# Fitting an antibody to a META domain

How does an antibody grip a surface where exposed methionines lie among arginines and acidic side chains? It must cover the greasy parts without stranding the charges. That is the problem posed by this site on a META domain-containing protein from Arthrobacter.

Target: MRTRFTFLALALLLGAAACAADPGGSGSPASPDDSGSGGPSPSSSAAGSAAGTWGNPENTREPSLELHEDGRLTGTDGCNRLMGQWALEEGKVIFKEVAMTMMACPDVDQWLASAVSAVPAADTLLVYDGAGNEIGTLTR

Starting antibody Fv: VH: QVQLQQSGPGLVKPSQTLSLTCAISGDSVSSSNVFWNWIRQSPSRGLEWLGRIFGNGKAPNDYALSVKSRITINPDTSKNQFSLQLNSVTPEDTAVYYCARELFKMYMEIDIWGQGTLVTVSS VL: DIQMTQSPSSLSASVGDRVTITCRASQTIYKDLAWYQQKPGKAPKLLIYAASTLQSGVPSRFSGSGSGTDFTLTISSLQPEDFATYYCQQDRYLSTFGQGTKVEIK

Predicted starting complex, target first:
């Protein structure tokens, strides 16, 4: 015979404090160059929020990236699957620890495979190699 | 043919560490072509992916957010195995635990599963 | 986390029936979806990956379709060995499973 466990529900006190001391609903990562503009209306800019889908993942023969909010990077260069990490450093996306599959696709321009950094600008991600050359763009 | 054989204790006390091992035959834990996964199943939560490792160490480990602070998955190349460590367990961690192979290709393909290990977390 | 919702939770069917199971993702997962079959006391078995690609050794009566948020597993003519629980899984993001669909004998 199993003993029933009775859970005592703790009543929460309803405290209404009508003080606007903390506008904590937005959790804005306040920028020093935005004195006071990060207040009640958080502005998510494309430069400050690079996370999301770049390119069209429905077309696996074209490059695409997913920059996950948790810092994971996934995607394809149109031929090989990419997996790694990314971070935003001084307004640039830096790609880190990227592994990729090793298929050969002679009809695919695999330019994304050389990517080391990128710069988001509204709906365009400008992608750069290790020498600082712009090697391509992805749109969202 | 690839087989995954699980081992580890079936009973763990609350607040202790759950430890399981998955032995691999017919493949290498350090293969550049596979991820090694842990997945669990309980009546209340269903199937729950816990995490994976890339056995050659060239990609970061992925862990489910629900366990990320408590989980570790490690390869052991000398024994051709990989392990699960889950710290600070509670009765909610009671489940059948599976190890599984995922092929590193364009799309996820988890094709080989271990036999499953029931782990009960109880005083 | 991406929620995967299967419909129905269970169904009863007869040998020879056409069975359709759906899976809905809470946001687009493109084609990063797999289907599994599980029998009692056994590990899941992969049937379909990439939404529609049949795993080697899986009978051709199984098929998958869909992309984005809505996916379907179809068994064109149910066989006695097909009475099982079926799960979808997404891997576009940190991986999650549907709650399962039990296919029972009528």
């Amino acid at each position: 015979m199993r003993t029933r466990f009775t859970f005592l529900a703790l009543a929460l006190l309803l405290g209404a404090a009508a003080c606007a001391a903390d506008p904590g609903g937005s959790g804005s990562p306040a920028s020093p160059d935005d004195s006071g503009s990060g207040g009640p209306s958080p502005s998510s800019s494309a430069a400050g929020s690079a996370a999301g889908t770049w390119g069209n993942p429905e077309n696996t023969r074209e490059p695409s990236l997913e920059l996950h909010e948790d810092g994971r990077l996934t995607g394809t260069d149109g031929c090989n699957r990419l997996m790694g990490q990314w971070a935003l450093e001084e307004g640039k996306v830096i790609f880190k620890e990227v592994a990729m599959t090793m298929m050969a696709c002679p009809d695919v321009d695999q330019w994304l495979a050389s990517a080391v950094s990128a710069v988001p600008a509204a709906d365009t991600l400008l992608v750069y190699d290790g020498a600082g050359n712009e090697i391509g763009t992805l749109t969202r | 043919q690839v087989q995954l054989q699980q081992s580890g204790p079936g009973l763990v006390k609350p607040s202790q560490t759950l430890s399981l091992t998955c032995a691999i035959s017919g493949d290498s834990v350090s293969s550049s072509n596979v991820f090694w996964n842990w997945i669990r199943q309980s009546p209340s939560r269903g199937l729950e992916w816990l995490g994976r490792i890339f056995g050659n160490g060239k990609a970061p480990n992925d862990y489910a957010l629900s366990v990320k602070s408590r989980i570790t998955i490690n390869p052991d190349t000398s024994k051709n195995q990989f392990s699960l460590q889950l710290n600070s367990v509670t009765p909610e961690d009671t489940a059948v635990y599976y190890c599984a192979r995922e092929l590193f290709k364009m799309y996820m393909e988890i094709d080989i599963w271990g036999q499953g290990t029931l782990v009960t977390v109880s005083s | 986390d991406i929620q995967m919702t299967q419909s129905p939770s269970s169904l009863s069917a007869s040998v020879g029936d056409r069975v359709t199971i759906t899976c809905r993702a809470s946001q687009t997962i493109y084609k990063d979806l797999a289907w599994y079959q599980q029998k009692p006391g056994k590990a899941p078995k992969l049937l379909i990956y990439a939404a529609s690609t049949l795993q080697s050794g899986v009978p051709s009566r199984f098929s998958g379709s869909g992309s984005g948020t809505d996916f379907t597993l179809t068994i064109s003519s149910l066989q006695p060995e097909d009475f099982a629980t079926y799960y979808c899984q997404q891997d576009r993001y940190l991986s999650t499973f549907g709650q399962g669909t039990k296919v029972e004998i009528k």

Heavy-chain residues carry the prefix H:, light-chain residues L:, and target residues none, with each chain numbered sequentially. All structures and binding outcomes here are computed predictions, not experimental measurements.

## CDR-H3 and the surrounding loops

Can H:M106D put an acid where methionine rests against T76 and N80? The calculation strongly disfavors it. Aspartate touches M103 instead, and the salt bridge from L:D91 to R81 disappears. The new side chain may be too short to fill the methionine's place.

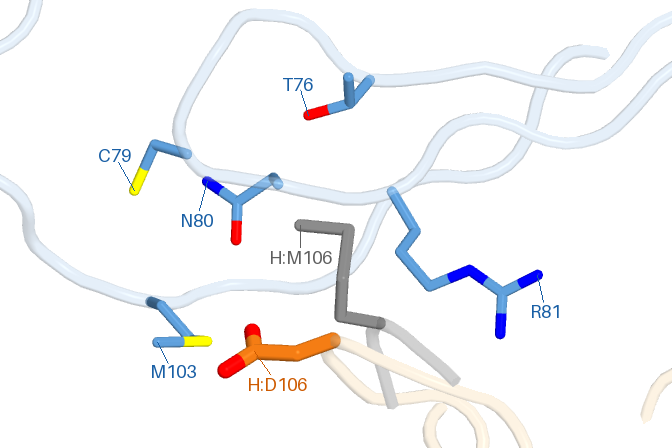
H:M106D near T76, N80, R81 and M103, with the old side chain gray, the new one orange and target residues blue. Dashes in these pictures mark polar contacts in a single prediction; the text follows the consensus of the predictions, so the two can differ.

What about combining H:M108F, L:Y30V and L:L94R? H:M108 only grazes R81, L:Y30 lies against P57 and E58, and L:L94 contacts R72. This variant is predicted to destabilize the complex severely. No reliable binding arrangement emerges, though an arginine placed beside R72 is one suspect.

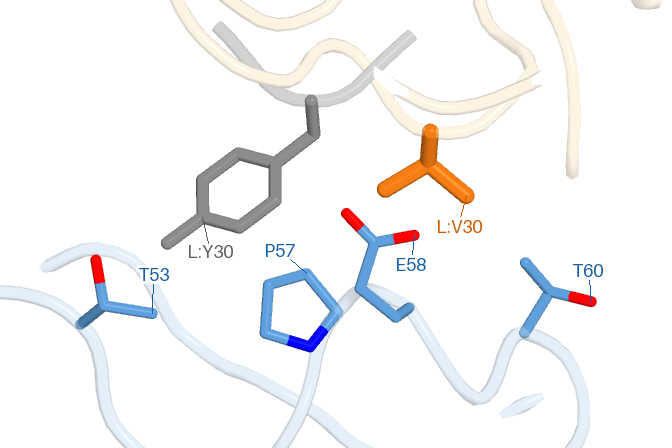
L:Y30V with T53, P57, E58 and T60.

Would a polar ring, H:M106H, suit the methionine's spot by T76 and N80? It is heavily disfavored by the calculation. Histidine touches T60 and hydrogen-bonds to T76, so a new hydrogen bond is no guarantee of improvement. Perhaps the rigid ring fits less well than a flexible chain.

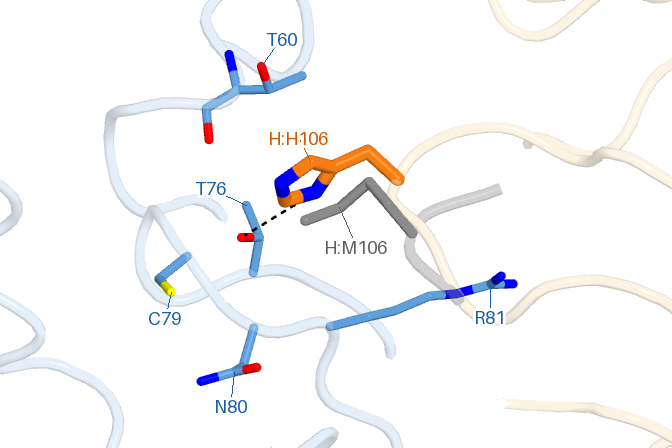
H:M106H among T60, T76, N80 and R81.

Can the interface take smaller side chains, with H:F104I, H:K105G and L:Y30S? H:F104 contacts R81, M83 and A99 through T101, the H:K105 backbone hydrogen-bonds to R81, and L:Y30 covers P57 and E58. A large destabilization is predicted. The antibody finds no convincing placement, plausibly because two aromatic contacts go at once.

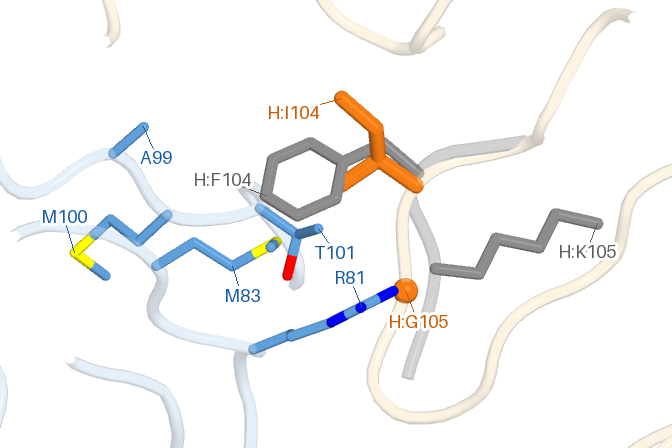
H:F104I and H:K105G overlaid on the earlier pose, with R81, M83, A99, M100 and T101.

## CDR-H2 and its partners

What happens when H:P60D, L:R92M and L:Y93K rearrange the charges? H:P60 sits against G84 and Q85, L:R92 touches P57 and forms a salt bridge with E66, and L:Y93 meets E66 and H68. The calculation disfavors this by a wide margin. The pose is uncertain, but methionine cannot keep that salt bridge, which may contribute.

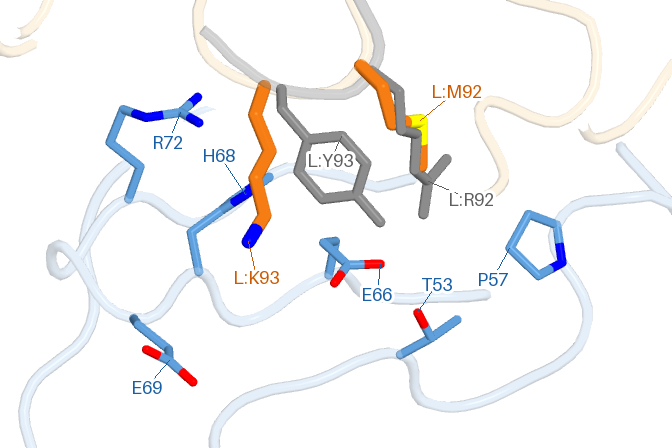
L:R92M and L:Y93K overlaid on the earlier pose, near P57, E66, H68 and R72.

H:R52 sits close to the like charges of R72 and R81, H:A59 brushes E97 and A99, and H:F104 covers the patch around M83. How do H:R52Y, H:A59Y and H:F104I fare? Together they are predicted to destabilize the complex greatly, and no dependable pose results. Both variants containing H:F104I lose ground, although neither isolates it.

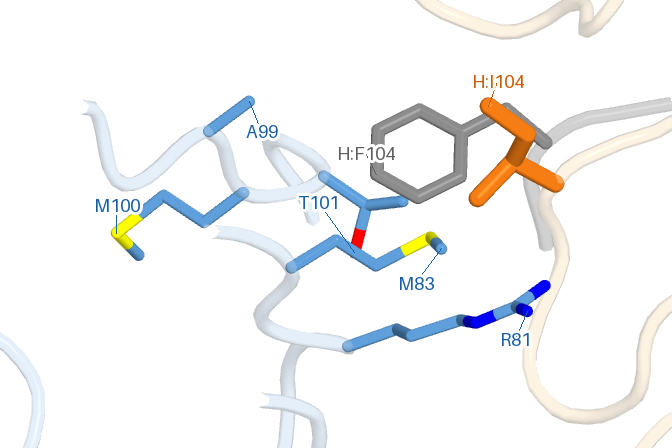
H:F104I overlaid on the earlier pose, with R81, M83, A99, M100 and T101.

And H:R52K, H:F104W and L:L94M, which alter the basic residue beside R72 and R81, the ring on the M83 patch and the leucine against R72? This variant is disfavored by the calculation, though less drastically. Tryptophan keeps the ring's partners, lysine has no lasting contact, and methionine only skims R72. The antibody shifts and H:D62 gains a salt bridge to R72, which apparently does not compensate.

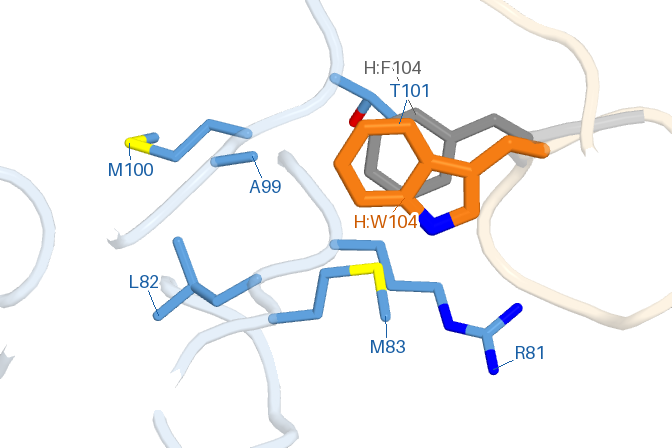
H:F104W against R81, M83, A99, M100 and T101.

Could the branched side chains of H:P60V, H:K105I and L:Y30V serve? The originals meet G84 and Q85, R81 through the backbone, and P57 and E58, respectively. The complex is predicted to be far less stable. In a shifted pose, H:V60 meets M83 and A99, H:I105 meets M103, and L:V30 keeps its partners. Losing the hydrogen bond to R81, along with contacts to M100, N80 and E66, may outweigh the gains.

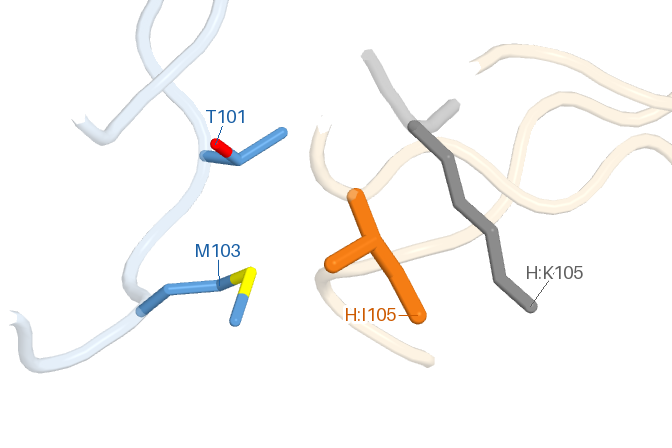
H:K105I near T101 and M103.

## CDR-L1 and the P57 loop

L:D32 has no stable contact with the target, so what does L:D32W do? It is predicted to stabilize the complex, and this variant becomes the best design so far. Tryptophan settles against P57, and aromatic faces generally pair well with proline rings. Elsewhere, R72 gains a backbone hydrogen bond from H:N61 and a salt bridge with H:D62, and is no longer close to H:R52. The benefit probably combines local packing with this more distant adjustment.

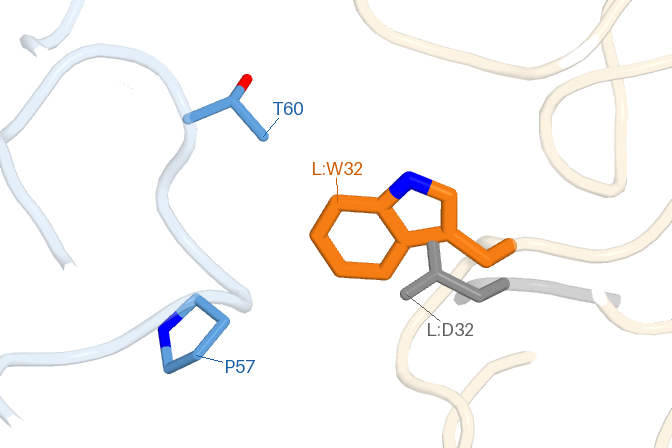
L:D32W beside P57 and T60.

## The heavy chain at T60 and M102

With L:W32 in place, what of H:N56F, H:M106E and H:E109M? H:M106 now touches T60, T76, N80 and R81, while the other two make no consistent contact. The calculation favors this variant, and all three substitutions are carried forward.

H:F56 lies against M102, H:E106 hydrogen-bonds to T60, and H:M109 stays clear of the target. As the pose shifts, H:S32 gains a backbone hydrogen bond to M102, while a salt bridge from H:E102 to R81 is lost. Aromatic rings suit methionine, and glutamate may reach where aspartate could not, but the credit cannot be divided.

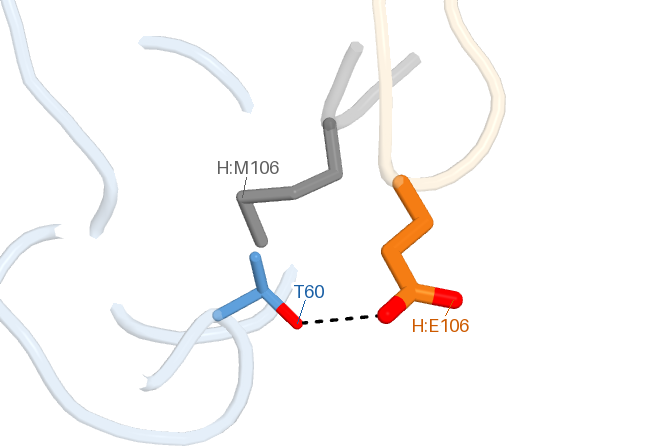
H:M106E beside T60, with the old binder overlaid on the new pose.

Now consider H:F35L, H:F56D and H:E106L. Can they replace a ring on R81, M83 and T101, a ring on M102, and the hydrogen bond to T60? They are predicted to destabilize the complex sharply. H:L35 and H:D56 lose steady contact, H:L106 barely reaches the target, and the backbone bond to M102 breaks. The H:E102 salt bridge returns, but seems a poor exchange.

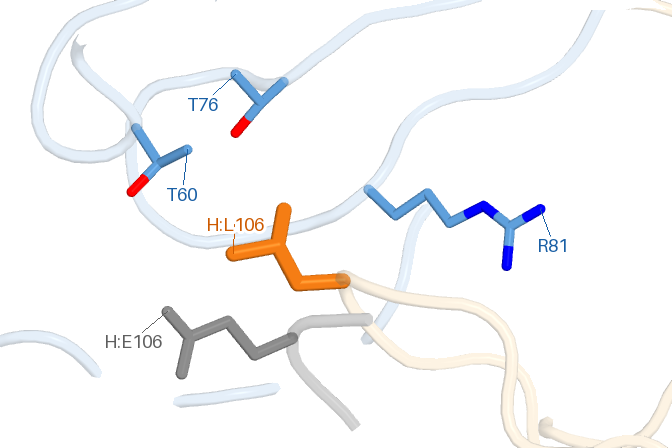
H:E106L near T60, T76 and R81, with the old binder overlaid on the new pose.

H:S32 holds M102 backbone to backbone, so does H:S32N matter? Predicted stability is essentially unchanged, and serine stays. Asparagine keeps the bond in a shifted pose and adds contact with M102, as fits an interaction that needs no particular side chain.

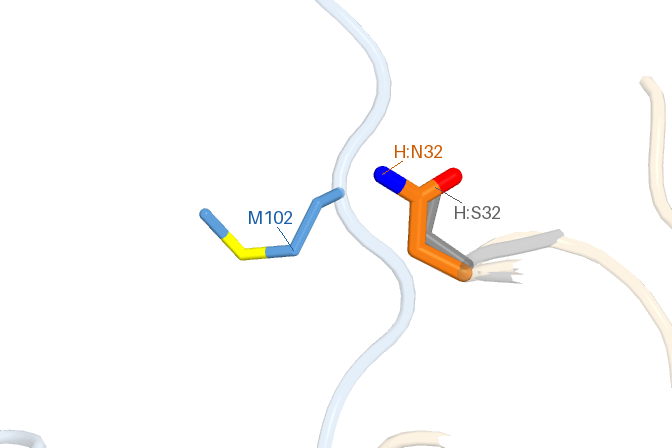
H:S32N beside M102, with the old binder overlaid on the new pose.

What follows from H:F54P, H:G57R and H:P60G? H:F54 covers M83 and A99 through T101, H:G57 grazes A99, and H:P60 touches Q85 and E97 while its backbone bonds to R72. Against the best design so far, the calculation strongly disfavors this variant. The antibody is modelled in a different pose, with H:P54 out of contact, H:R57 brushing R61 and its surroundings, and H:G60 brushing A104. Removing the ring and moving a proline probably disrupt the loop's fit.

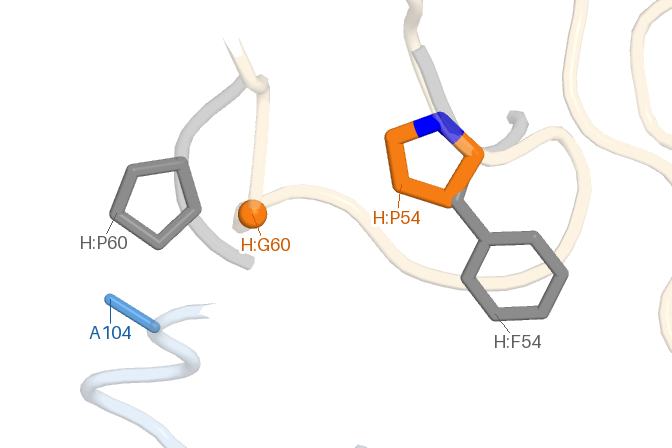
H:P60G and H:F54P with A104, the old binder overlaid on the new pose.

Would a charge, H:S32D, disturb the serine's backbone bond to M102? The calculation neither favors nor disfavors it appreciably, and it is not kept. The pose shifts, but aspartate retains the bond and touches M102, again suggesting that the backbone does the work.

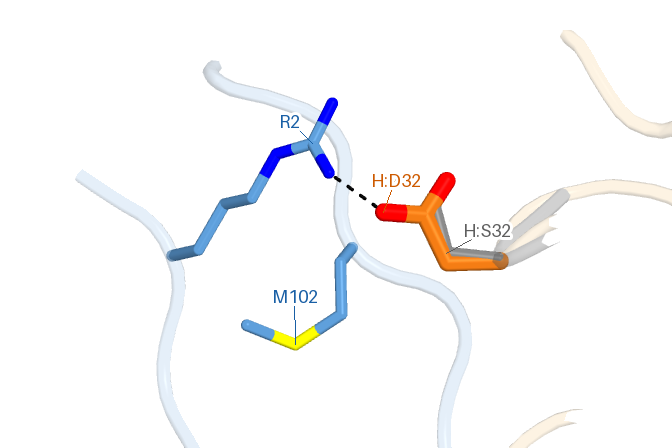
H:S32D with R2 and M102.

## The whole interface

The best design overall carries L:D32W, H:N56F, H:M106E and H:E109M. The calculation strongly favors it over the start and places its interface with confidence.

Final sequence: VH: QVQLQQSGPGLVKPSQTLSLTCAISGDSVSSSNVFWNWIRQSPSRGLEWLGRIFGFGKAPNDYALSVKSRITINPDTSKNQFSLQLNSVTPEDTAVYYCARELFKEYMMIDIWGQGTLVTVSS VL: DIQMTQSPSSLSASVGDRVTITCRASQTIYKWLAWYQQKPGKAPKLLIYAASTLQSGVPSRFSGSGSGTDFTLTISSLQPEDFATYYCQQDRYLSTFGQGTKVEIK

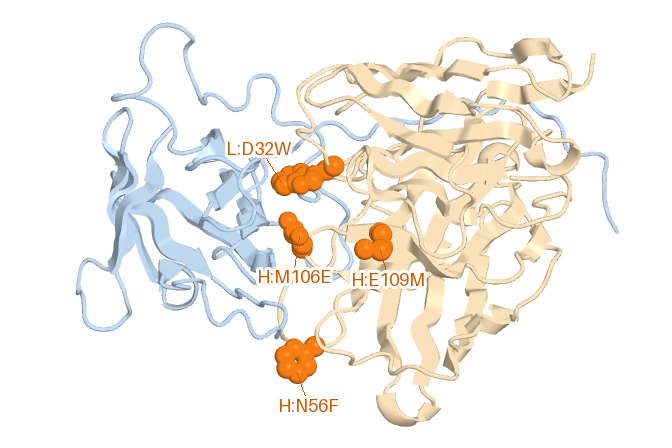
The final complex, with the target pale blue, the binder pale orange and the changed side chains as orange spheres.

So what does this target want? The predictions favor aromatic cover: H:F35, H:F54 and H:F104 over the patch from R81 and M83 to M103, H:F56 on M102, and L:Y30 and L:W32 on P57. Around these, they favor matched polar partners: H:E106 for T60, H:D62 and the CDR-H2 backbone for R72, L:R92 for E66, and L:Y93 for D70. H:S32 can give way to asparagine or aspartate.

The predictions disfavor aspartate or histidine in place of H:M106, at least in the starting design. They also disfavor combinations that strip away the aromatic rings or replace H:P60, although those substitutions were never tried alone.